A protein surface that mixes greasy side chains with positive charges asks two things of a binder: cover the hydrocarbon, and leave the charges with water or a suitable partner. This site on the Trichuris ribonuclease P/MRP protein subunit POP5 is such a surface, with leucines and valines lying among arginines and lysines. Every structure and binding outcome described here was computed, not measured.

The target sequence: MVKVKFRYMLYQLLADPVDAKLDCNSIDIFRAISAAIRANFGEYGLGRCRHSLSVKVHDASTKVVVVRVEHKCARFLSVSIPFVNQIGRCAVTMKCIYVGGSMRSCAKAAIRYHREELTIRLPRSTPSDGKRLLQVLHNCSVK

The starting design, a three-helix minibinder of 64 residues: DSFLEYLKYELNIAREFIKAKDDDDDEEEFLEEILELLGEAFKERGIEDVEEIIDLVKKFLKSQ

The predicted pose of the binder on its target:
Amino acid sequence: MVKVKFRYMLYQLLADPVDAKLDCNSIDIFRAISAAIRANFGEYGLGRCRHSLSVKVHDASTKVVVVRVEHKCARFLSVSIPFVNQIGRCAVTMKCIYVGGSMRSCAKAAIRYHREELTIRLPRSTPSDGKRLLQVLHNCSVK
Amino acid sequence: DSFLEYLKYELNIAREFIKAKDDDDDEEEFLEEILELLGEAFKERGIEDVEEIIDLVKKFLKSQ
């Protein structure tokens, strides 16, 4: 069995303007990344990457994306993705949050990133917020 | 309410990562590490009854 080593890259999509609704899907993201690789490295770079390039996670609500690629090809993505300025019809850039070797490490990085962001934006959490969360979770689990 | 929206977003993204976990990774260990991080964040925010909340979150993340 041949082991292929992957690199997982965690990105936050940043809309322009920042509160704009992003109406794009994983296929749009894959195409935008592919186009950026082609622009920076030509058909050679795209041909090296295409077989291993995959959008593993795209969460529309948090605008989080995880891209997987064979580790030997990671530089093509890291050089090219900063030049992405449009995904589908949306003006958007991709901010790199984390690069790692597993989905598990990316998940932990995403959770820590959102925790840090909320410390900045929502410093007013109260002890009663737990009771409200229990009510929301109970309603979801009953349905 | 921006706090509840944060928690909904965090739970949804945790679910997406669990669904996309590597085939050779242990799902239960992956889930437990995520729950630990969420529990730390809830305690950091001053949320009470974290153990009960984490139990419900575990059910939510395992459901499909």

A script chose each substitution and applied it to the best design so far, called the reference.

## Histidine at 45

With histidine in place of Arg45, in the binder's second helix, predicted binding moved in neither direction. The arginine had rested against the target's Leu122 and hydrogen-bonded to its backbone and to Ser125. Histidine gave up Leu122 but bonded to Ser125 through its own backbone, suggesting that the long side chain was dispensable. The reference kept arginine.

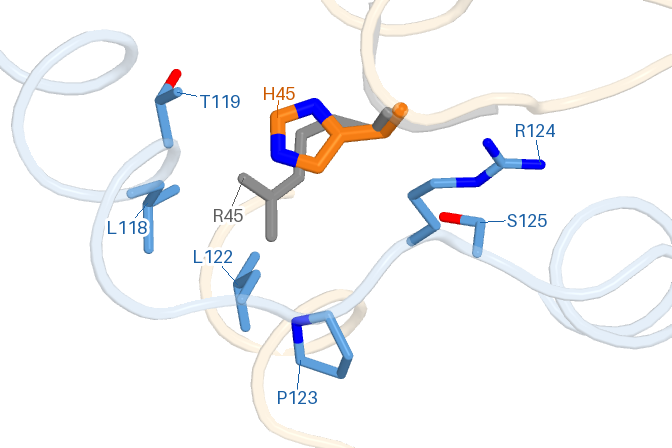
Histidine (orange) in place of Arg45 (gray), with target residues in blue, including Leu122 and Ser125. Dashes in these pictures mark polar contacts in a single prediction; a bond that most other predictions lack is treated as absent in the text.

## Arginine at 52

There was reason to expect weaker binding with arginine in place of Glu52, in the third helix. Glutamate had packed against the target's Leu134, which arginine only grazed, and binder Glu40 lost its salt bridge to target Arg115. Adding positive charge against a basic target may also have hurt.

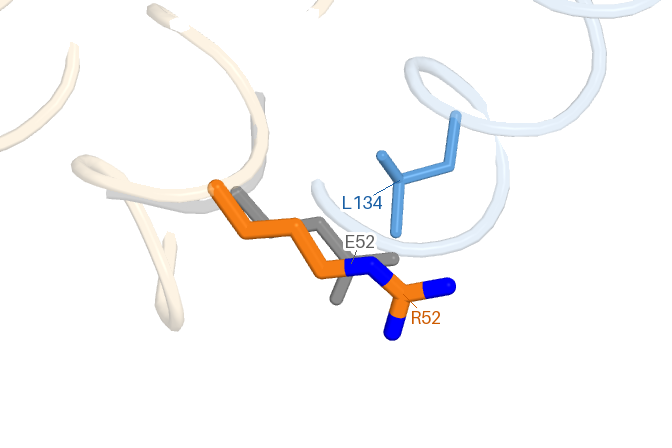
Arginine in place of Glu52, beside target Leu134.

## Serine at 45

Serine in place of Arg45 was expected to leave affinity intact. The contacts with target Leu122 again disappeared, while a hydrogen bond from the binder's backbone reached Ser125. Such a bond needs no particular side chain, which may explain why both replacements were tolerated. The reference stood.

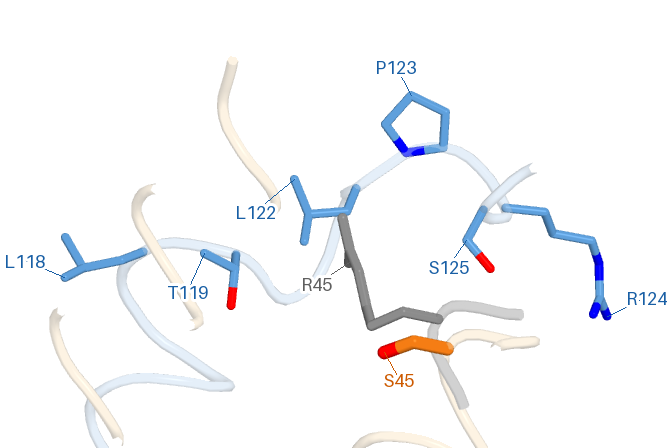
Serine in place of Arg45, near target Leu122, Pro123, Arg124 and Ser125.

## Methionine at 60

Benchmarked against the reference, the variant with methionine in place of Phe60 ranked about equally for predicted binding. This third-helix phenylalanine had only brushed the target's Cys140, whereas the flexible methionine settled against Leu137. The added packing brought no evident benefit and was not carried forward.

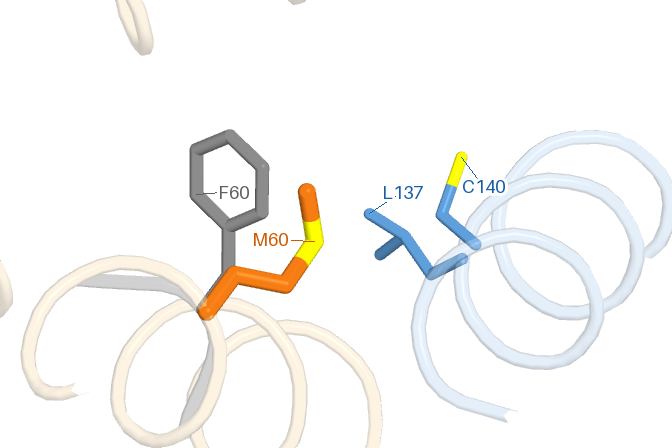
Methionine in place of Phe60, with target Leu137 and Cys140.

## Glutamate at 37

Binding-wise, the variant with glutamate in place of Leu37 was predicted to be improved. The leucine, in the second helix, had lain against the target's Lys108 and Arg112 without answering their charge. Glutamate kept that packing, reached Ile111 and formed a salt bridge with Arg112, so its carbon stem and acidic tip both appeared useful. Binder Asp22 also gained salt bridges to target Lys56 and Arg68. This variant became the reference.

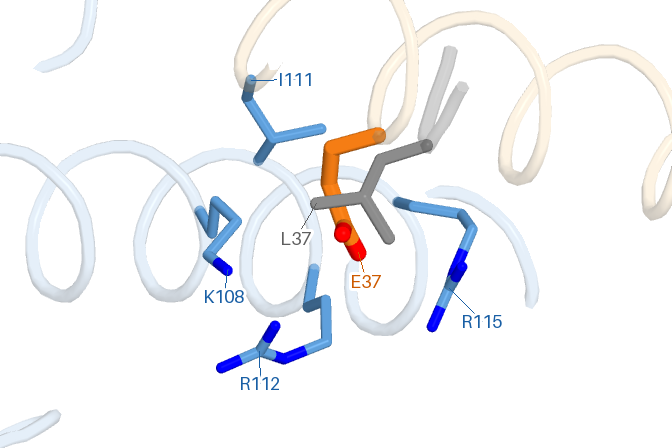
Glutamate in place of Leu37, among target Lys108, Ile111, Arg112 and Arg115.

## Glutamate at 6

For glutamate in place of Tyr6, in the first helix, predicted binding stayed level. Tyrosine had leaned on the target's Leu118. Glutamate did too, adding contact with Leu122, a hydrogen bond to His114 and a salt bridge to Arg121. The cost of stripping water from a carboxylate may have offset those gains. Tyrosine stayed.

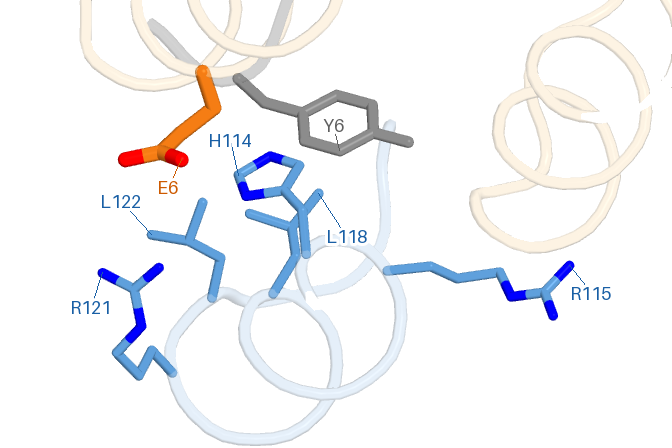
Glutamate in place of Tyr6, with target His114, Leu118, Arg121 and Leu122.

## Proline at 20

There was reason to expect far weaker binding with proline in place of Ala20. The alanine, late in the first helix, had made only glancing contact with the target's Lys56, Val57 and Met103. The variant could not be placed reliably on the target, so its contacts offered no explanation. Proline lacks the amide hydrogen that helices rely on and may have distorted the backbone.

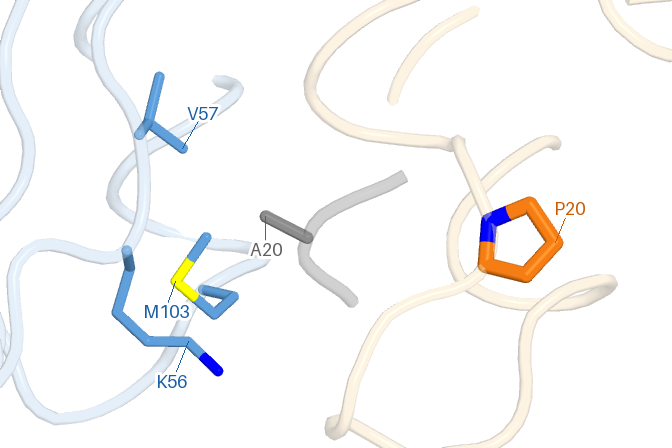
Proline in place of Ala20, overlaid on the earlier design's pose near target Lys56, Val57 and Met103.

## Phenylalanine at 25

Phenylalanine in place of Asp25, in the loop after the first helix, was expected to lower affinity sharply. Aspartate had formed a salt bridge with the target's Arg104. The ring instead lay against Met103, Arg104 and Ala107, while the binder's distant Ser2 and Phe3 lost contacts. Its bulk may have shifted the whole binder, on top of the lost charge pairing.

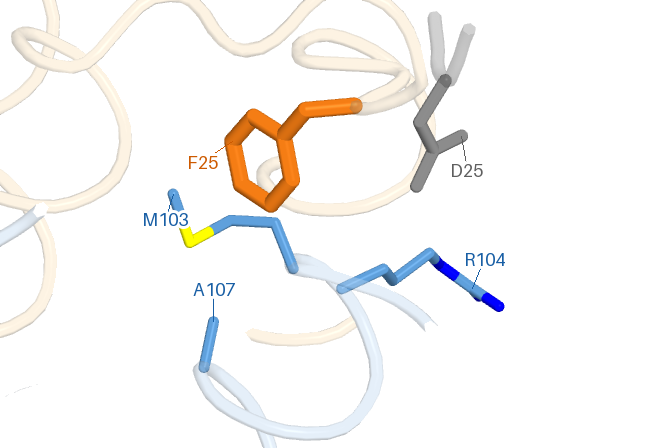
Phenylalanine in place of Asp25, with the old binder overlaid on the new pose, near target Met103, Arg104 and Ala107.

## Alanine at 9

Set against the reference, the variant with alanine in place of Tyr9 ranked about the same for predicted binding. The first-helix ring had covered the target's Ser61, Thr62 and His114, while alanine scarcely reached Thr62. Those contacts apparently contributed little overall, though the reference retained them.

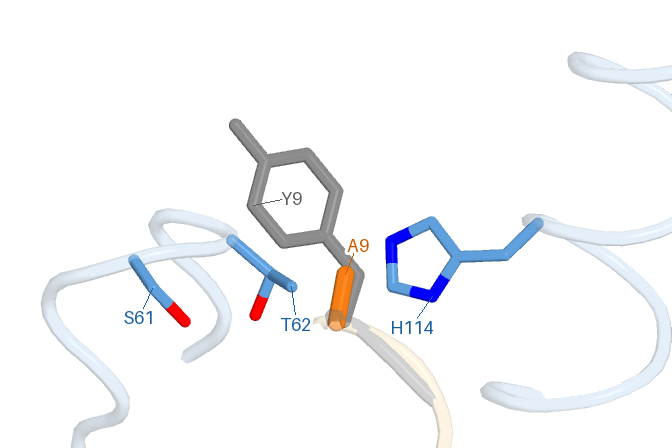
Alanine in place of Tyr9, with target Ser61, Thr62 and His114.

## Valine at 38

In terms of modelled binding, the variant with valine in place of Leu38 was impaired. Both side chains reached from the second helix to the target's Ile111, although binder Arg45 lost a hydrogen bond to target Ser125. The shorter valine may have filled the space less well.

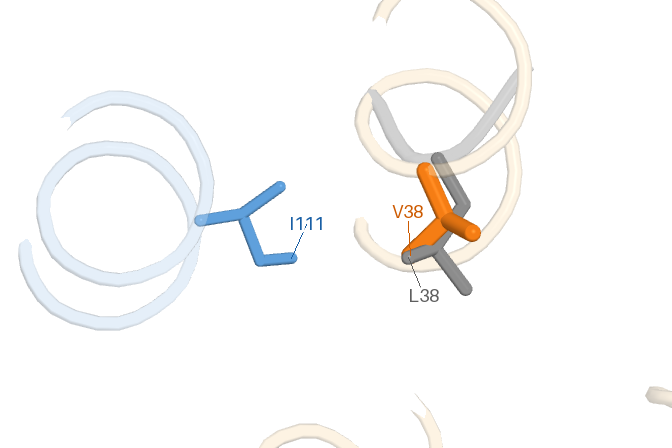
Valine in place of Leu38, beside target Ile111.

## Phenylalanine at 38

With phenylalanine in place of Leu38, the direction of predicted binding was downward. Contact with target Ile111 persisted amid gains and losses elsewhere, so the contacts gave no clear cause. With both a smaller and a larger side chain faring worse, leucine's shape seemed to matter, and it stayed.

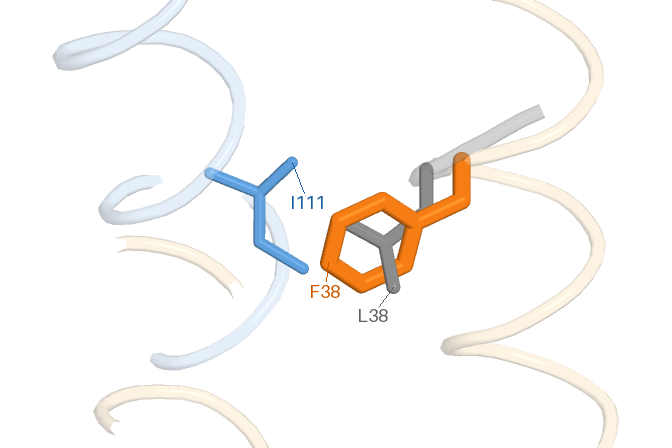
Phenylalanine in place of Leu38, beside target Ile111.

## Aspartate at 37

There was reason to expect much weaker binding with aspartate in place of Glu37. The charge was the same, but with one methylene fewer the side chain lost its salt bridge to target Arg112 and only skimmed Lys108 and Ile111. Binder Asp22 also lost its salt bridges. Position 37 appeared to need reach as well as charge.

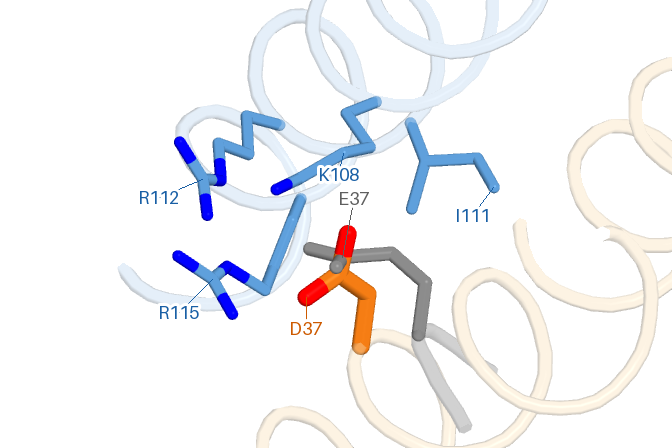
Aspartate in place of Glu37, among target Lys108, Ile111, Arg112 and Arg115.

## Valine at 47

Valine in place of Ile47, in the loop before the third helix, was expected to leave affinity much as it was. Isoleucine had lightly touched the target's Ser125 and Gly130, and valine just reached Ser125. There was probably little to lose at this peripheral spot, and the reference was unchanged.

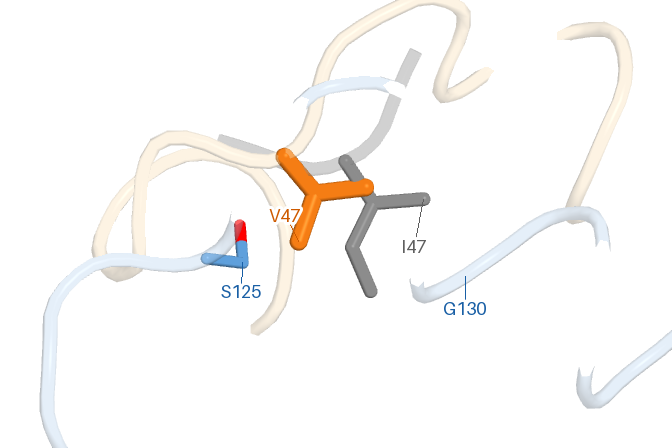
Valine in place of Ile47, near target Ser125 and Gly130.

## Leucine at 13

Compared with the reference, the variant with leucine in place of Ile13 ranked higher for predicted binding. Isoleucine had contacted the target's Thr62 and His114. Leucine kept Thr62 and met the strand residues Asp59 and Val64. Moving the branch point outward may have improved the fit against the sheet, and leucine also tends to suit a helix better. This became the reference, even though binder Asp22 traded its salt bridges for contacts with target Met103.

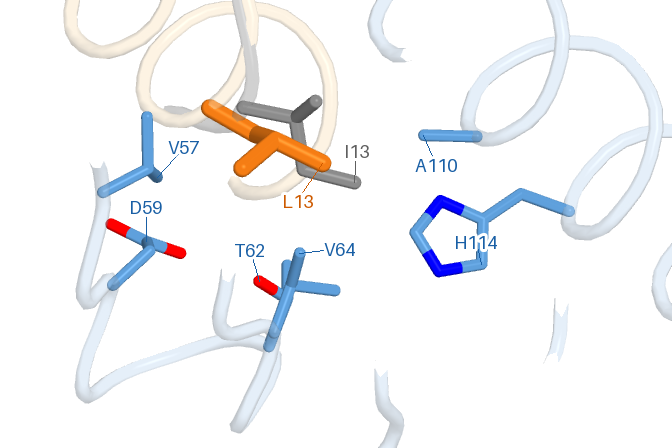
Leucine in place of Ile13, with target Asp59, Thr62, Val64 and His114.

## Methionine at 10

As for binding, the variant with methionine in place of Glu10 was predicted to be impaired. From the first helix, glutamate had touched the target's Ile111 and hydrogen-bonded to His114. Methionine kept only Ile111, and binder Tyr6 also let go of the histidine. That target residue seemed to prefer a polar partner here.

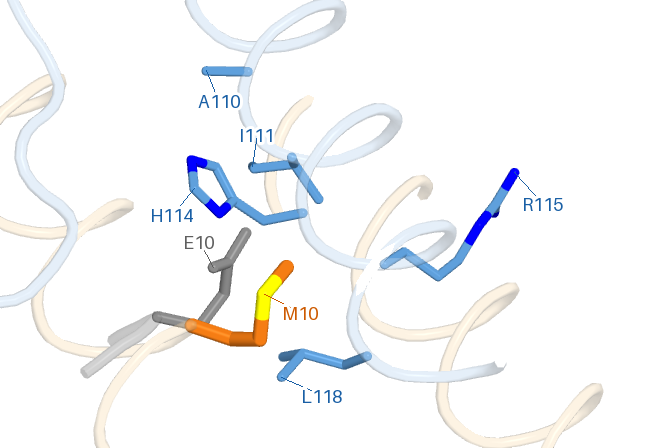
Methionine in place of Glu10, near target Ile111 and His114.

## Valine at 41

Valine in place of Ala41, in the second helix, moved predicted binding upward. Both residues sat against the target's Arg115 and no new partner appeared, so the contacts left the gain unexplained. The larger valine may have covered the arginine's carbon stem more fully. This variant became the reference.

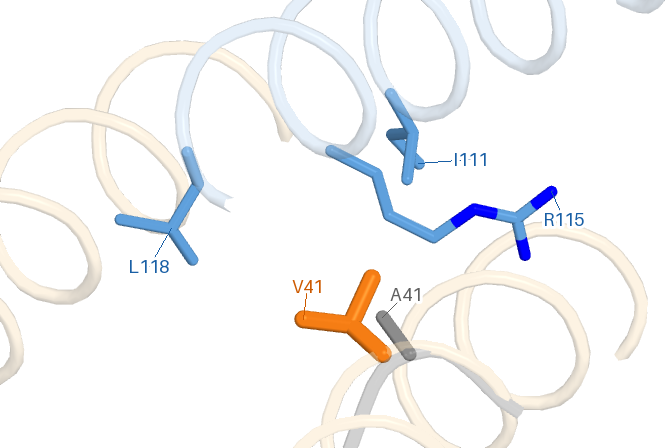
Valine in place of Ala41, with target Ile111, Arg115 and Leu118.

## Histidine at 1

There was reason to expect neither stronger nor weaker binding with histidine in place of Asp1. At the binder's tip, aspartate had paired with the target's Arg132 while sitting near the like-charged Asp129. Histidine hardly met Arg132, so losing an attraction and a repulsion together may have balanced out. Aspartate was retained.

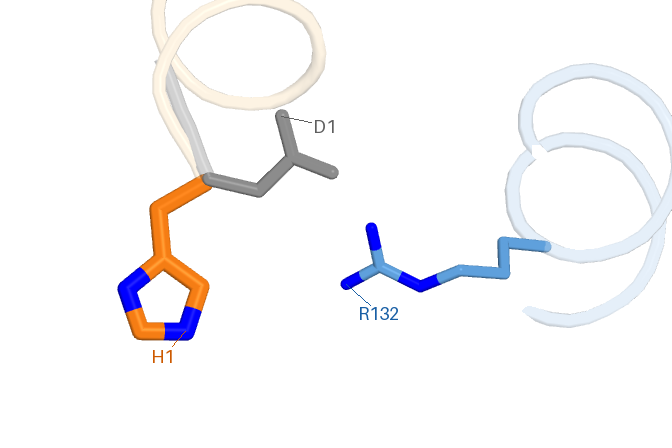
Histidine in place of Asp1, beside target Arg132.

## Glutamate at 6, revisited

Glutamate in place of Tyr6, now in a binder carrying Leu13 and Val41, was expected to lower affinity greatly. Here tyrosine had packed against both His114 and Leu118 of the target. Glutamate again reached Leu118, Leu122 and Arg121 but this time missed His114, and binder Glu10 lost contact with target Ile111. The ring may have become more important once position 13 no longer covered the histidine. A substitution that was neutral in one design proved costly in another, and it was not kept.

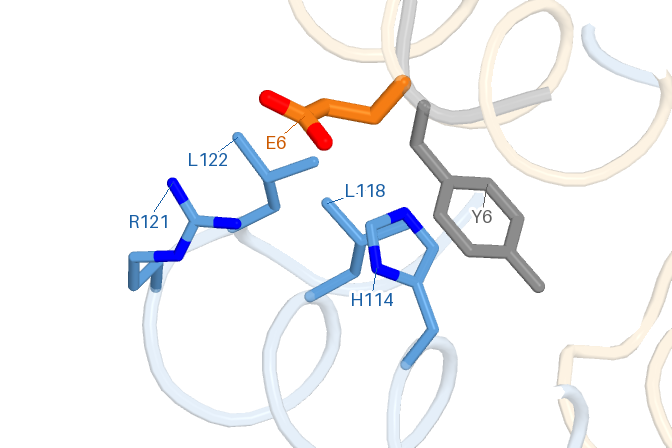
Glutamate in place of Tyr6, near target His114, Leu118, Arg121 and Leu122.

## What POP5 asks of a binder

The best design carried glutamate in place of Leu37, leucine in place of Ile13 and valine in place of Ala41, and it ranked far above the start for predicted binding.

Its sequence: DSFLEYLKYELNLAREFIKAKDDDDDEEEFLEEILEELGEVFKERGIEDVEEIIDLVKKFLKSQ

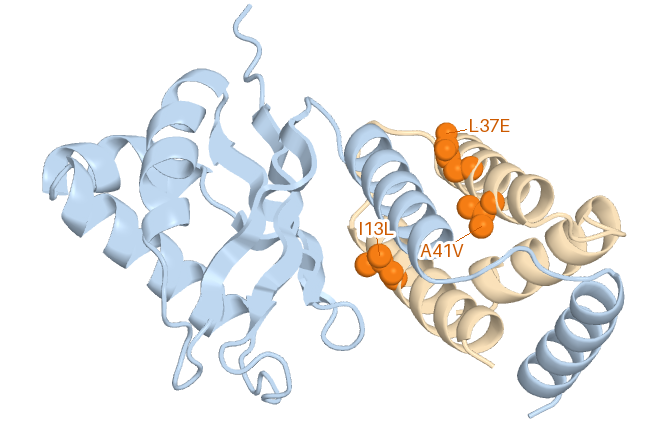
The whole final complex, with the target pale blue, the binder pale orange and the substituted Leu13, Glu37 and Val41 side chains as orange spheres.

The predictions favored acidic side chains along the target's basic helix: Asp25 facing target Arg104, and a glutamate at 37 long enough to reach target Arg112. Beside target His114 they favored a hydrogen-bonding glutamate at 10 and, in the final design, tyrosine at 6. Nonpolar positions needed particular shapes, with leucine at 13 against the sheet, leucine at 38 against target Ile111 and valine at 41 against target Arg115. The binder's Phe17 occupied a hydrophobic patch, and its Glu29, Glu33 and Glu44 made further salt bridges, though none of these was varied.

Binder positions 1, 9, 45, 47 and 60 tolerated the replacements tried. The predictions argued against proline at 20, an aromatic ring at 25, a shortened acid at 37 and a positive charge at 52. Overall, they favored side chains matched to their neighbors in charge, length and shape over those that merely added contacts.